The binder covers a patch of beta strands, bordering loops and a short helix on a von Hippel-Lindau disease tumour suppressor beta domain-containing protein from Nyssorhynchus. It is a 64-residue minibinder with two helices joined by a long loop.

Target: MANSRAPLKSEQSEIRSFVKYINTTQRPVEVLWVDYSGRASHFKLLQPREFCLVNTYVTHPWRFRDRETGEQMHVRNQTVYMPEPWFTSFDSNGKLTRKEIRIHFPLRTLRENCLWRITELVPGEDGLRVLEIPRILVDELLDRRKNKLAARRS

Starting binder: QLSLEEQFQYAVARALARALDPSQVGPPPPQEDKEDSDLNSPVMKRMVRLFKRMMRAFRRAMGL

In silico complex, binder last:
């Protein structure tokens, strides 16, 4: 297949990127570096509103997830942040600056927000099964819980 | 696709890294920086100065 996508991993790096990761959420967010083998490696835990200053490289992908739920957080509406070269980060005075990268929740519809909240409030798979709601919604909640647990283990 | 100017920026940045940046010894992991020490390092200041000089010369040569 001529159109296969390149695997997500860090490539050997020459061009630096200076970033500031800011957790704008009220959730504990785990900052993950996708290493040279393509594994998401724990870099730092950011409590709500915390930030960290990171010296990285253009070819290094980054991901972010809720420490407790495993939900993939977004930067600029994407799950993966690819650092930009240092020479794109000058202020109006020509001074080299750190690029601010705000971590936020994925965009969700109202329906999706409600379903997500139900999976947070109801303990375990058995709790979801006893809810007195239509079966199609129970099945959807179970799928969301399963995907949430799988994301946390990756 | 990258513009000609962008291609030159990447080429200059690579050349400066190879000449001046000691991190070329092996694949470095990313590092946390508590006080912008690397951003403001003498190496980075030198790279920024030379980069700007080369970009001014490039733009002048290209009539930009």
């Amino acid at each position: 297949m001529a159109n296969s996508r390149a695997p997500l991993k860090s490539e050997q790096s020459e061009i630096r990127s200076f970033v500031k990761y800011i957790n704008t959420t009220q959730r504990p967010v785990e900052v993950l570096w996708v290493d040279y083998s393509g594994r998401a490696s724990h870099f730092k835990l950011l409590q709500p509103r915390e930030f960290c200053l990171v010296n990285t490289y253009v070819t290094h992908p980054w991901r972010f997830r809720d420490r407790e739920t495993g939900e993939q957080m977004h930067v600029r509406n994407q799950t993966v942040y690819m650092p930009e070269p240092w020479f794109t980060s000058f202020d109006s005075n020509g001074k080299l600056t750190r690029k601010e990268i705000r971590i936020h929740f994925p965009l969700r519809t109202l329906r999706e927000n409600c379903l997500w909240r139900i999976t947070e409030l109801v303990p375990g798979e058995d709790g979801l099964r006893v809810l007195e709601i239509p079966r199609i919604l129970v099945d959807e909640l179970l799928d969301r819980r399963k995907n949430k647990l799988a994301a946390r283990r990756s | 696709q990258l513009s000609l100017e962008e291609q030159f920026q990447y080429a200059v940045a690579r050349a400066l890294a190879r000449a001046l940046d000691p991190s070329q010894v092996g694949p470095p992991p990313p590092q946390e920086d508590k006080e912008d020490s690397d951003l403001n390092s003498p190496v980075m200041k030198r790279m920024v100065r030379l980069f700007k000089r080369m970009m001014r010369a490039f733009r002048r040569a290209m009539g930009l």

All structures here are computed, and every verdict on binding comes from a prediction of the interface, with nothing measured. Mutations always refer to the binder, and each mutant is built on and compared with the running best, initially the starting design.

## Mutant 1

Q: In the binder's loop, E32 touches target F43 and forms a salt bridge with K44, D36 pairs with target R98, and D38 hydrogen-bonds to target N55. What does E32S+D36N+D38G do?

A: Predicted binding holds steady. N36 hydrogen-bonds to R98, while S32 and G38 only graze the target. These acidic side chains seem dispensable.

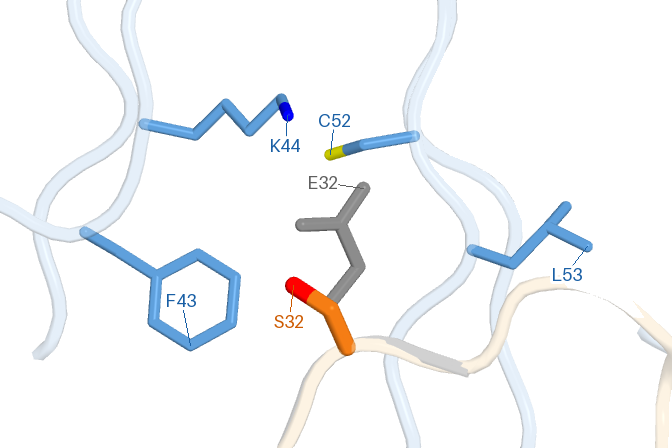
E32S beside target F43, K44, C52 and L53, with the old side chain gray, the new one orange and target residues blue. Only one of the repeated predictions is pictured each time, with dashes for its possible hydrogen bonds; the text follows the consensus of the predictions, so the two can differ.

## Mutant 2

Q: Loop residue P30 nestles against target W33, F43, T56 and W62; L39, further along, meets target F18, L96 and T97; M47 in helix 2 touches target W86. How does P30G+L39A+M47Q fare?

A: It comes out level in the prediction. A39 retains F18 and Q47 hardly reaches W86. G30 makes a backbone hydrogen bond with target N55, and binder P28 and P29 pick up W33 and T56, perhaps compensating.

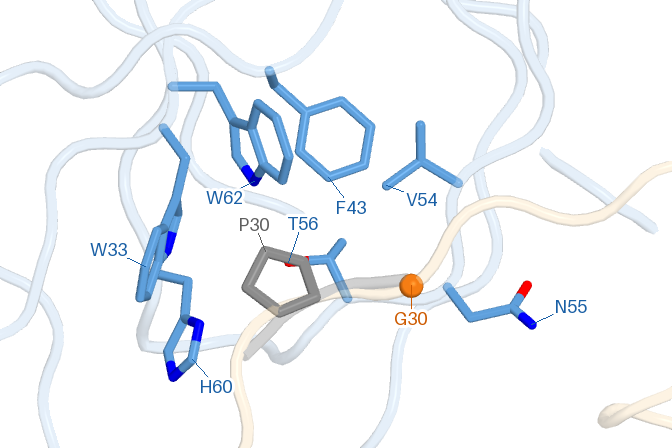
P30G with target W33, F43, N55, T56 and W62.

## Mutant 3

Q: R14 in helix 1 rests on target E14 and I15, Q31 bonds backbone to backbone with target N55, and E32 pairs with target K44. What follows from R14K+Q31R+E32V?

A: Little changes in the prediction. K14 keeps I15, V32 touches target F43, and R31 preserves the backbone bond, which needs no particular side chain.

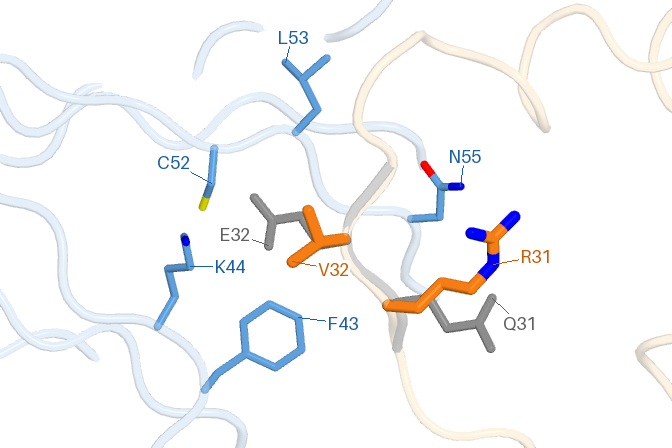
Q31R+E32V near target F43, K44 and N55.

## Mutant 4

Q: Loop neighbors E32 and D33 form salt bridges with target K44 and R98, respectively. What happens with E32L+D33N?

A: The prediction is a tie. Both bridges go, but L32 lies against target F43 and C52, and N33 keeps the hydrogen bonds to target L53 and N55. Those bonds may matter more than the charge.

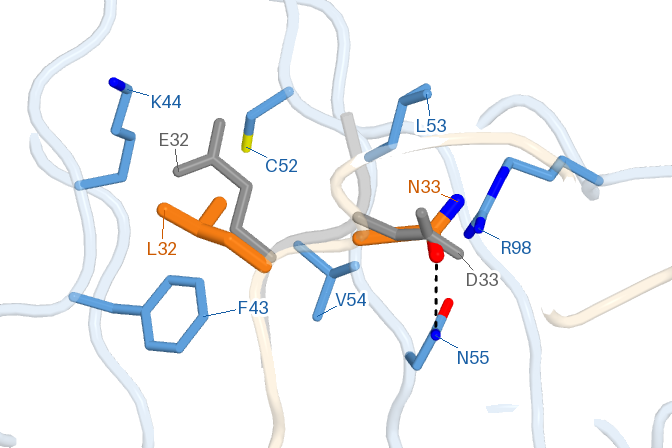
E32L+D33N among target F43, K44, L53, N55 and R98.

## Mutant 5

Q: L39 in the loop contacts target F18, L96 and T97. What is the effect of L39F?

A: Predicted binding stays about the same. The ring keeps those partners and reaches target R98, so there appears to be room for bulk but no reward.

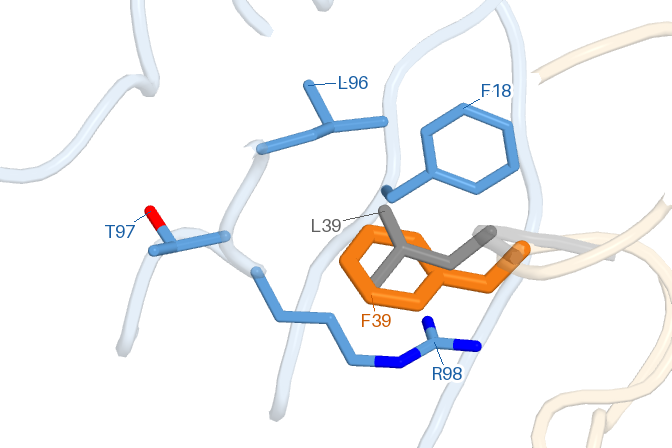
L39F beside target F18, L96, T97 and R98.

## Mutant 6

Q: E32 meets target F43 and K44. In helix 2, F51 leans on target W86 and F87, while K52 touches target F90 and hydrogen-bonds to the G94 backbone. Where does E32Y+F51T+K52D land?

A: It comes out behind in the prediction. Y32 touches target C52, T51 retains only W86, and D52 has no stable partner. Since position 32 has tolerated other changes, the lost helix contacts are the likelier cause.

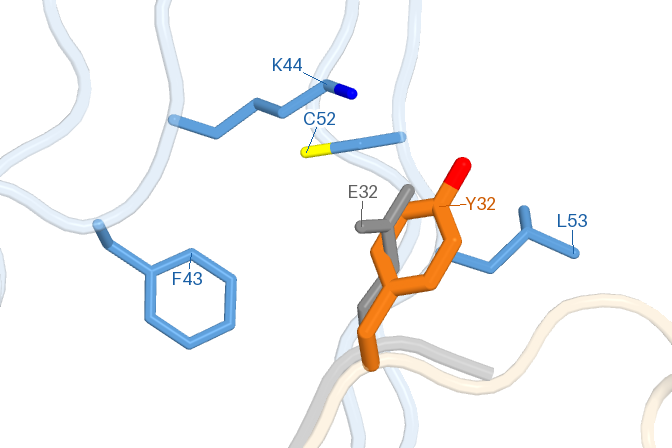
E32Y near target F43, K44, C52 and L53.

## Mutant 7

Q: A13 in helix 1 sits against target I15 and F87. What does A13V do?

A: It draws level in the prediction. Valine also reaches target W86, but binder M47 loses that contact, so the two may cancel.

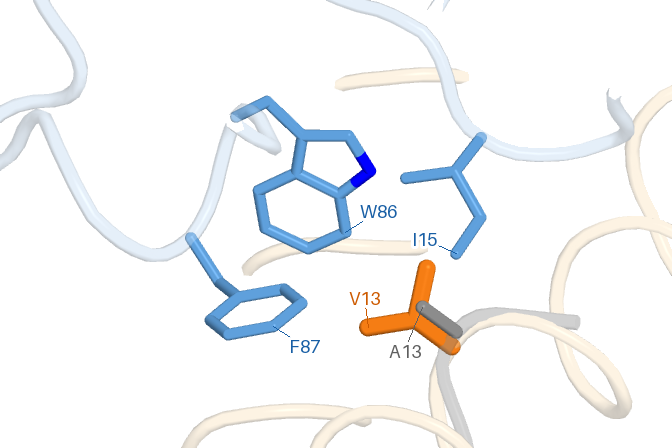
A13V with target I15, W86 and F87.

## Mutant 8

Q: E32 lies along target F43 and pairs with K44. How does E32I compare on its own?

A: Predicted binding is essentially unchanged. Isoleucine contacts target F43 and C52, suggesting that nonpolar contact can stand in for the salt bridge.

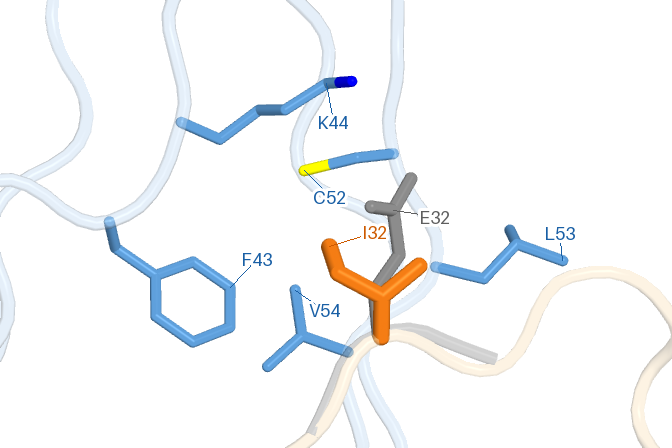
E32I beside target F43, K44 and C52.

## Mutant 9

Q: P30 fits against target W33, F43, T56 and W62. What comes of P30L?

A: It is predicted to boost binding and becomes the running best. Yet L30 only brushes F43, and binder P28 loses target Y36 and Y57. The contacts do not explain the gain.

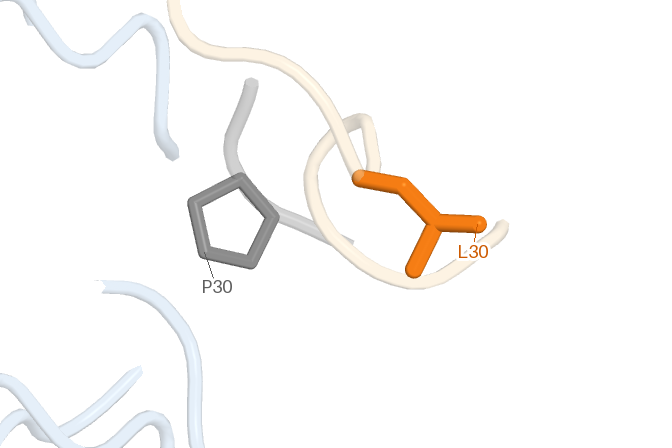
P30L, with the old binder laid onto the new pose and no target residue close enough to draw.

## Mutant 10

Q: In the running best, loop residue S23 hydrogen-bonds to target R16. What about S23K?

A: The prediction hardly moves. K23 finds no lasting partner, while binder P28 and L30 settle against target Y36 and F43. The serine's bond seems expendable.

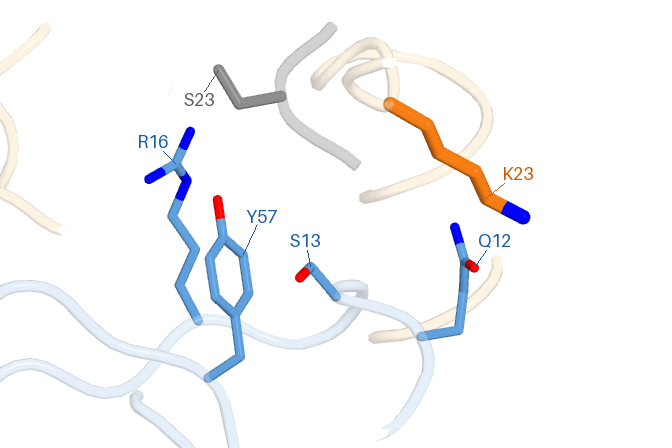
S23K near target Q12, S13, R16 and Y57.

## Mutant 11

Q: Loop residue Q24 skims target Q12, S13 and E14. In helix 2, M47 touches target W86, and K52 engages target F90 and G94. How does Q24M+M47V+K52I fare?

A: This mutant is predicted to diminish binding. M24 meets E14 and V47 keeps W86, but I52 loses hold of the target. Both mutants that replace K52 fall behind, implicating the lysine, though neither isolates it.

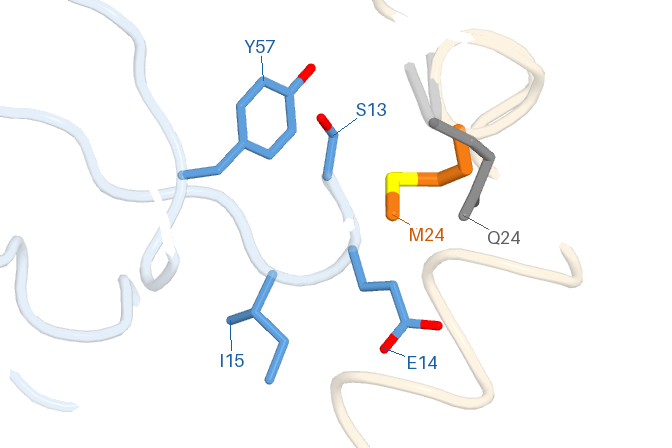
Q24M with target S13, E14, I15 and Y57.

## Mutant 12

Q: A13 in helix 1 contacts target I15 and F87; in the loop, Q24 lightly touches the target and P28 rests on target W33. What results from A13M+Q24L+P28W?

A: It comes out far behind in the prediction. M13 trades I15 for target W86, L24 meets target R16, and W28 leaves W33 to graze target S13, Y36 and Y57. Bulk at 13 or 28 may disturb the fit, but the blame cannot be divided.

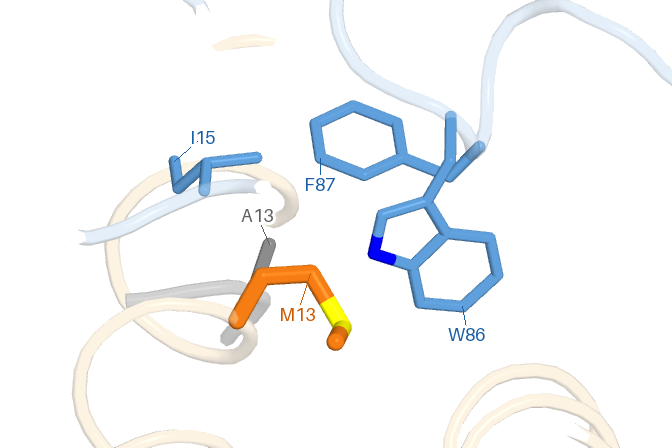
A13M beside target I15, W86 and F87.

## Mutant 13

Q: A17 in helix 1 just reaches target E14, E32 meets target F43, K44 and C52, and D38 hydrogen-bonds to target N55. What does A17R+E32M+D38Q do?

A: Neither design leads in the prediction. M32 makes a backbone bond with target L53, and Q38 bonds to target R16 as well as N55. R17 bonds to the E14 backbone but brings positive charge near R16, possibly offsetting any gain.

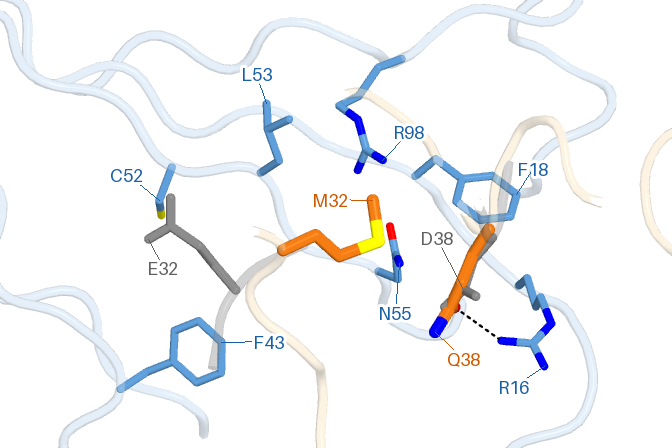
E32M+D38Q among target R16, F43, L53 and N55.

## Mutant 14

Q: In the loop, P27 grazes target Y36, P29 grazes target F43 and N55, and L39 contacts target F18, L96 and T97. Where does P27Y+P29G+L39A land?

A: It comes out ahead in the prediction, and all three mutations carry forward. Y27 lies against target Q12 and Y36, G29 has no steady contact, and A39 keeps only F18. Binder Q24 now engages target R16 and Y57, and V25 meets target E14. Removing two rigid prolines may let the loop settle better, although no mutation is isolated.

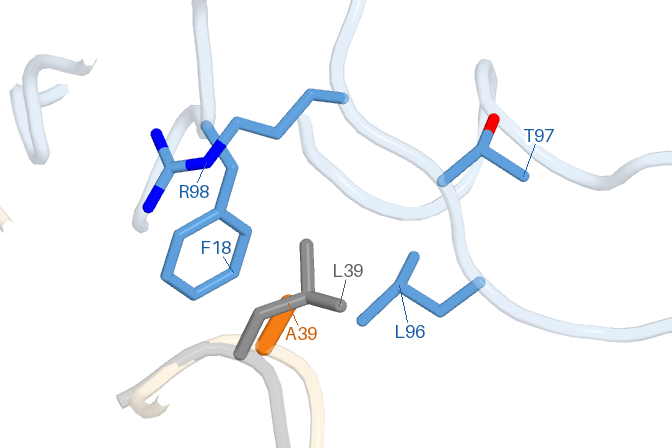
L39A with target F18, L96, T97 and R98.

## Mutant 15

Q: Q24 now rests on target R16 and hydrogen-bonds to Y57. What is the effect of Q24N?

A: Predicted binding is much the same. The shorter amide keeps both partners, so either length appears to serve.

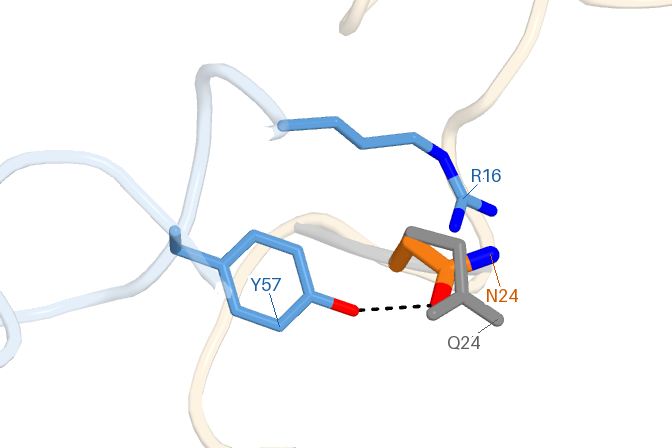
Q24N beside target R16 and Y57.

## Mutant 16

Q: In the current loop, L30 contacts target W33 and W62, while Q31 skims target F43, V54 and N55. What follows from L30P+Q31Y?

A: The pair is predicted to boost binding and gives a new running best. P30 again meets W33, F43, T56 and W62. Y31 hydrogen-bonds to target R16 and N55, and its backbone pairs with that of N55. Leucine beat proline earlier, so either tyrosine drives the gain or proline suits the altered loop better.

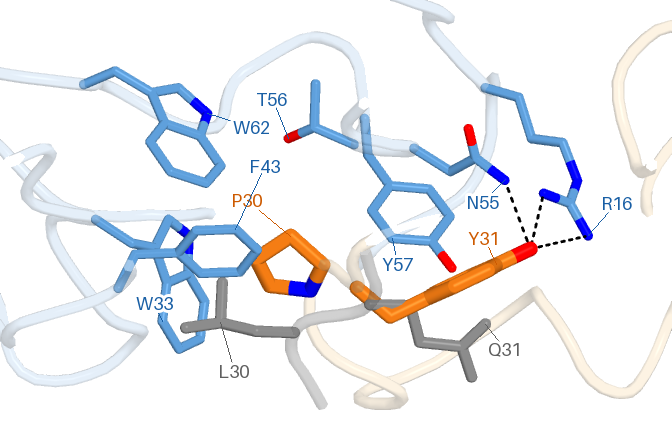
L30P+Q31Y among target R16, W33, F43, N55, T56 and W62.

## Mutant 17

Q: P30 sits against target W33, F43, T56 and W62, and V48 in helix 2 touches target W86 and F90. How does P30Y+V48W compare?

A: It falls behind in the prediction. Both rings keep the old partners, and W48 adds target F87. However, binder Q24 and G29 lose hydrogen bonds to target R16 and Y36, and V25 leaves target E14. Either large ring might be displacing the loop.

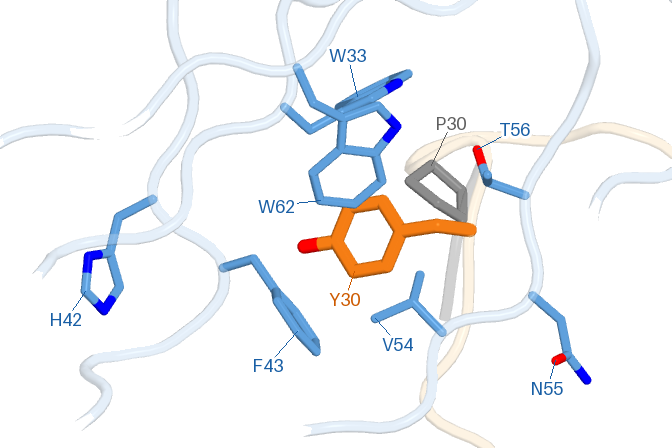
P30Y with target W33, F43, T56 and W62.

## Mutant 18

Q: R14 in helix 1 touches target E14 and I15, loop residue D36 meets target L53 and R98, and F51 in helix 2 leans on target W86 and F87. What does R14H+D36S+F51Y do?

A: The prediction shows no real difference. H14 and S36 hydrogen-bond to E14 and R98, respectively, while Y51 keeps both aromatic partners and adds target F90. Each replacement plausibly preserves enough of the old role.

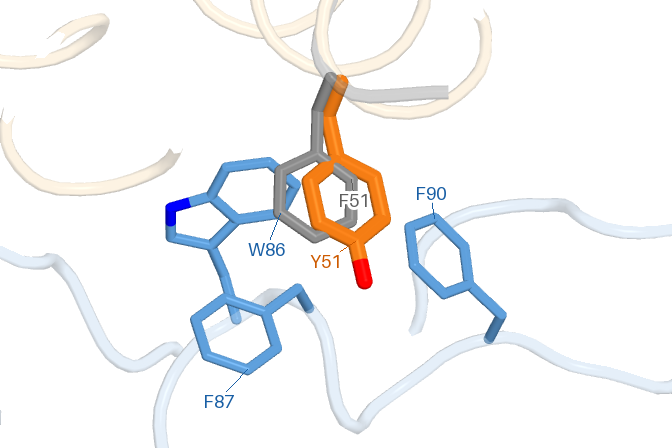
F51Y beside target W86, F87 and F90.

## What the target wants

The overall best is mutant 16, which carries P27Y+P29G+Q31Y+L39A and comes out far ahead of the start in the prediction.

Final binder: QLSLEEQFQYAVARALARALDPSQVGYPGPYEDKEDSDANSPVMKRMVRLFKRMMRAFRRAMGL

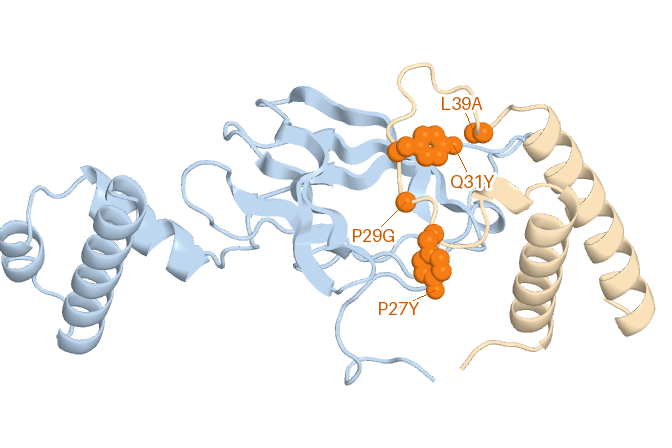
The final complex, with the target pale blue, the binder pale orange and side chains that differ from the start as orange spheres.

The predictions favor helices that cover target I15, W86, F87 and F90 with nonpolar side chains: an aromatic at binder position 10, alanine or valine at 13, valine at 48, and phenylalanine or tyrosine at 51. They also favor keeping K52, which reaches the target G94 backbone.

In the binder's loop, they favor an amide at 24 for target R16 and Y57, tyrosine at 27 for target Q12 and Y36, and glycine at 29. Proline at 30 fits against target W33 and W62 when paired with tyrosine at 31, which bonds to target R16 and N55. Aspartate or asparagine at 33 maintains bonds to target L53 and N55. Positions 32, 36, 38 and 39 are permissive, and the salt bridges to target K44 and R98 look optional.

The predictions argue against replacing K52, shrinking F51, or adding large side chains at 13, 28 and 48 or an aromatic at 30, though each warning comes from combined mutations. Extra contacts alone do not reliably improve predicted binding.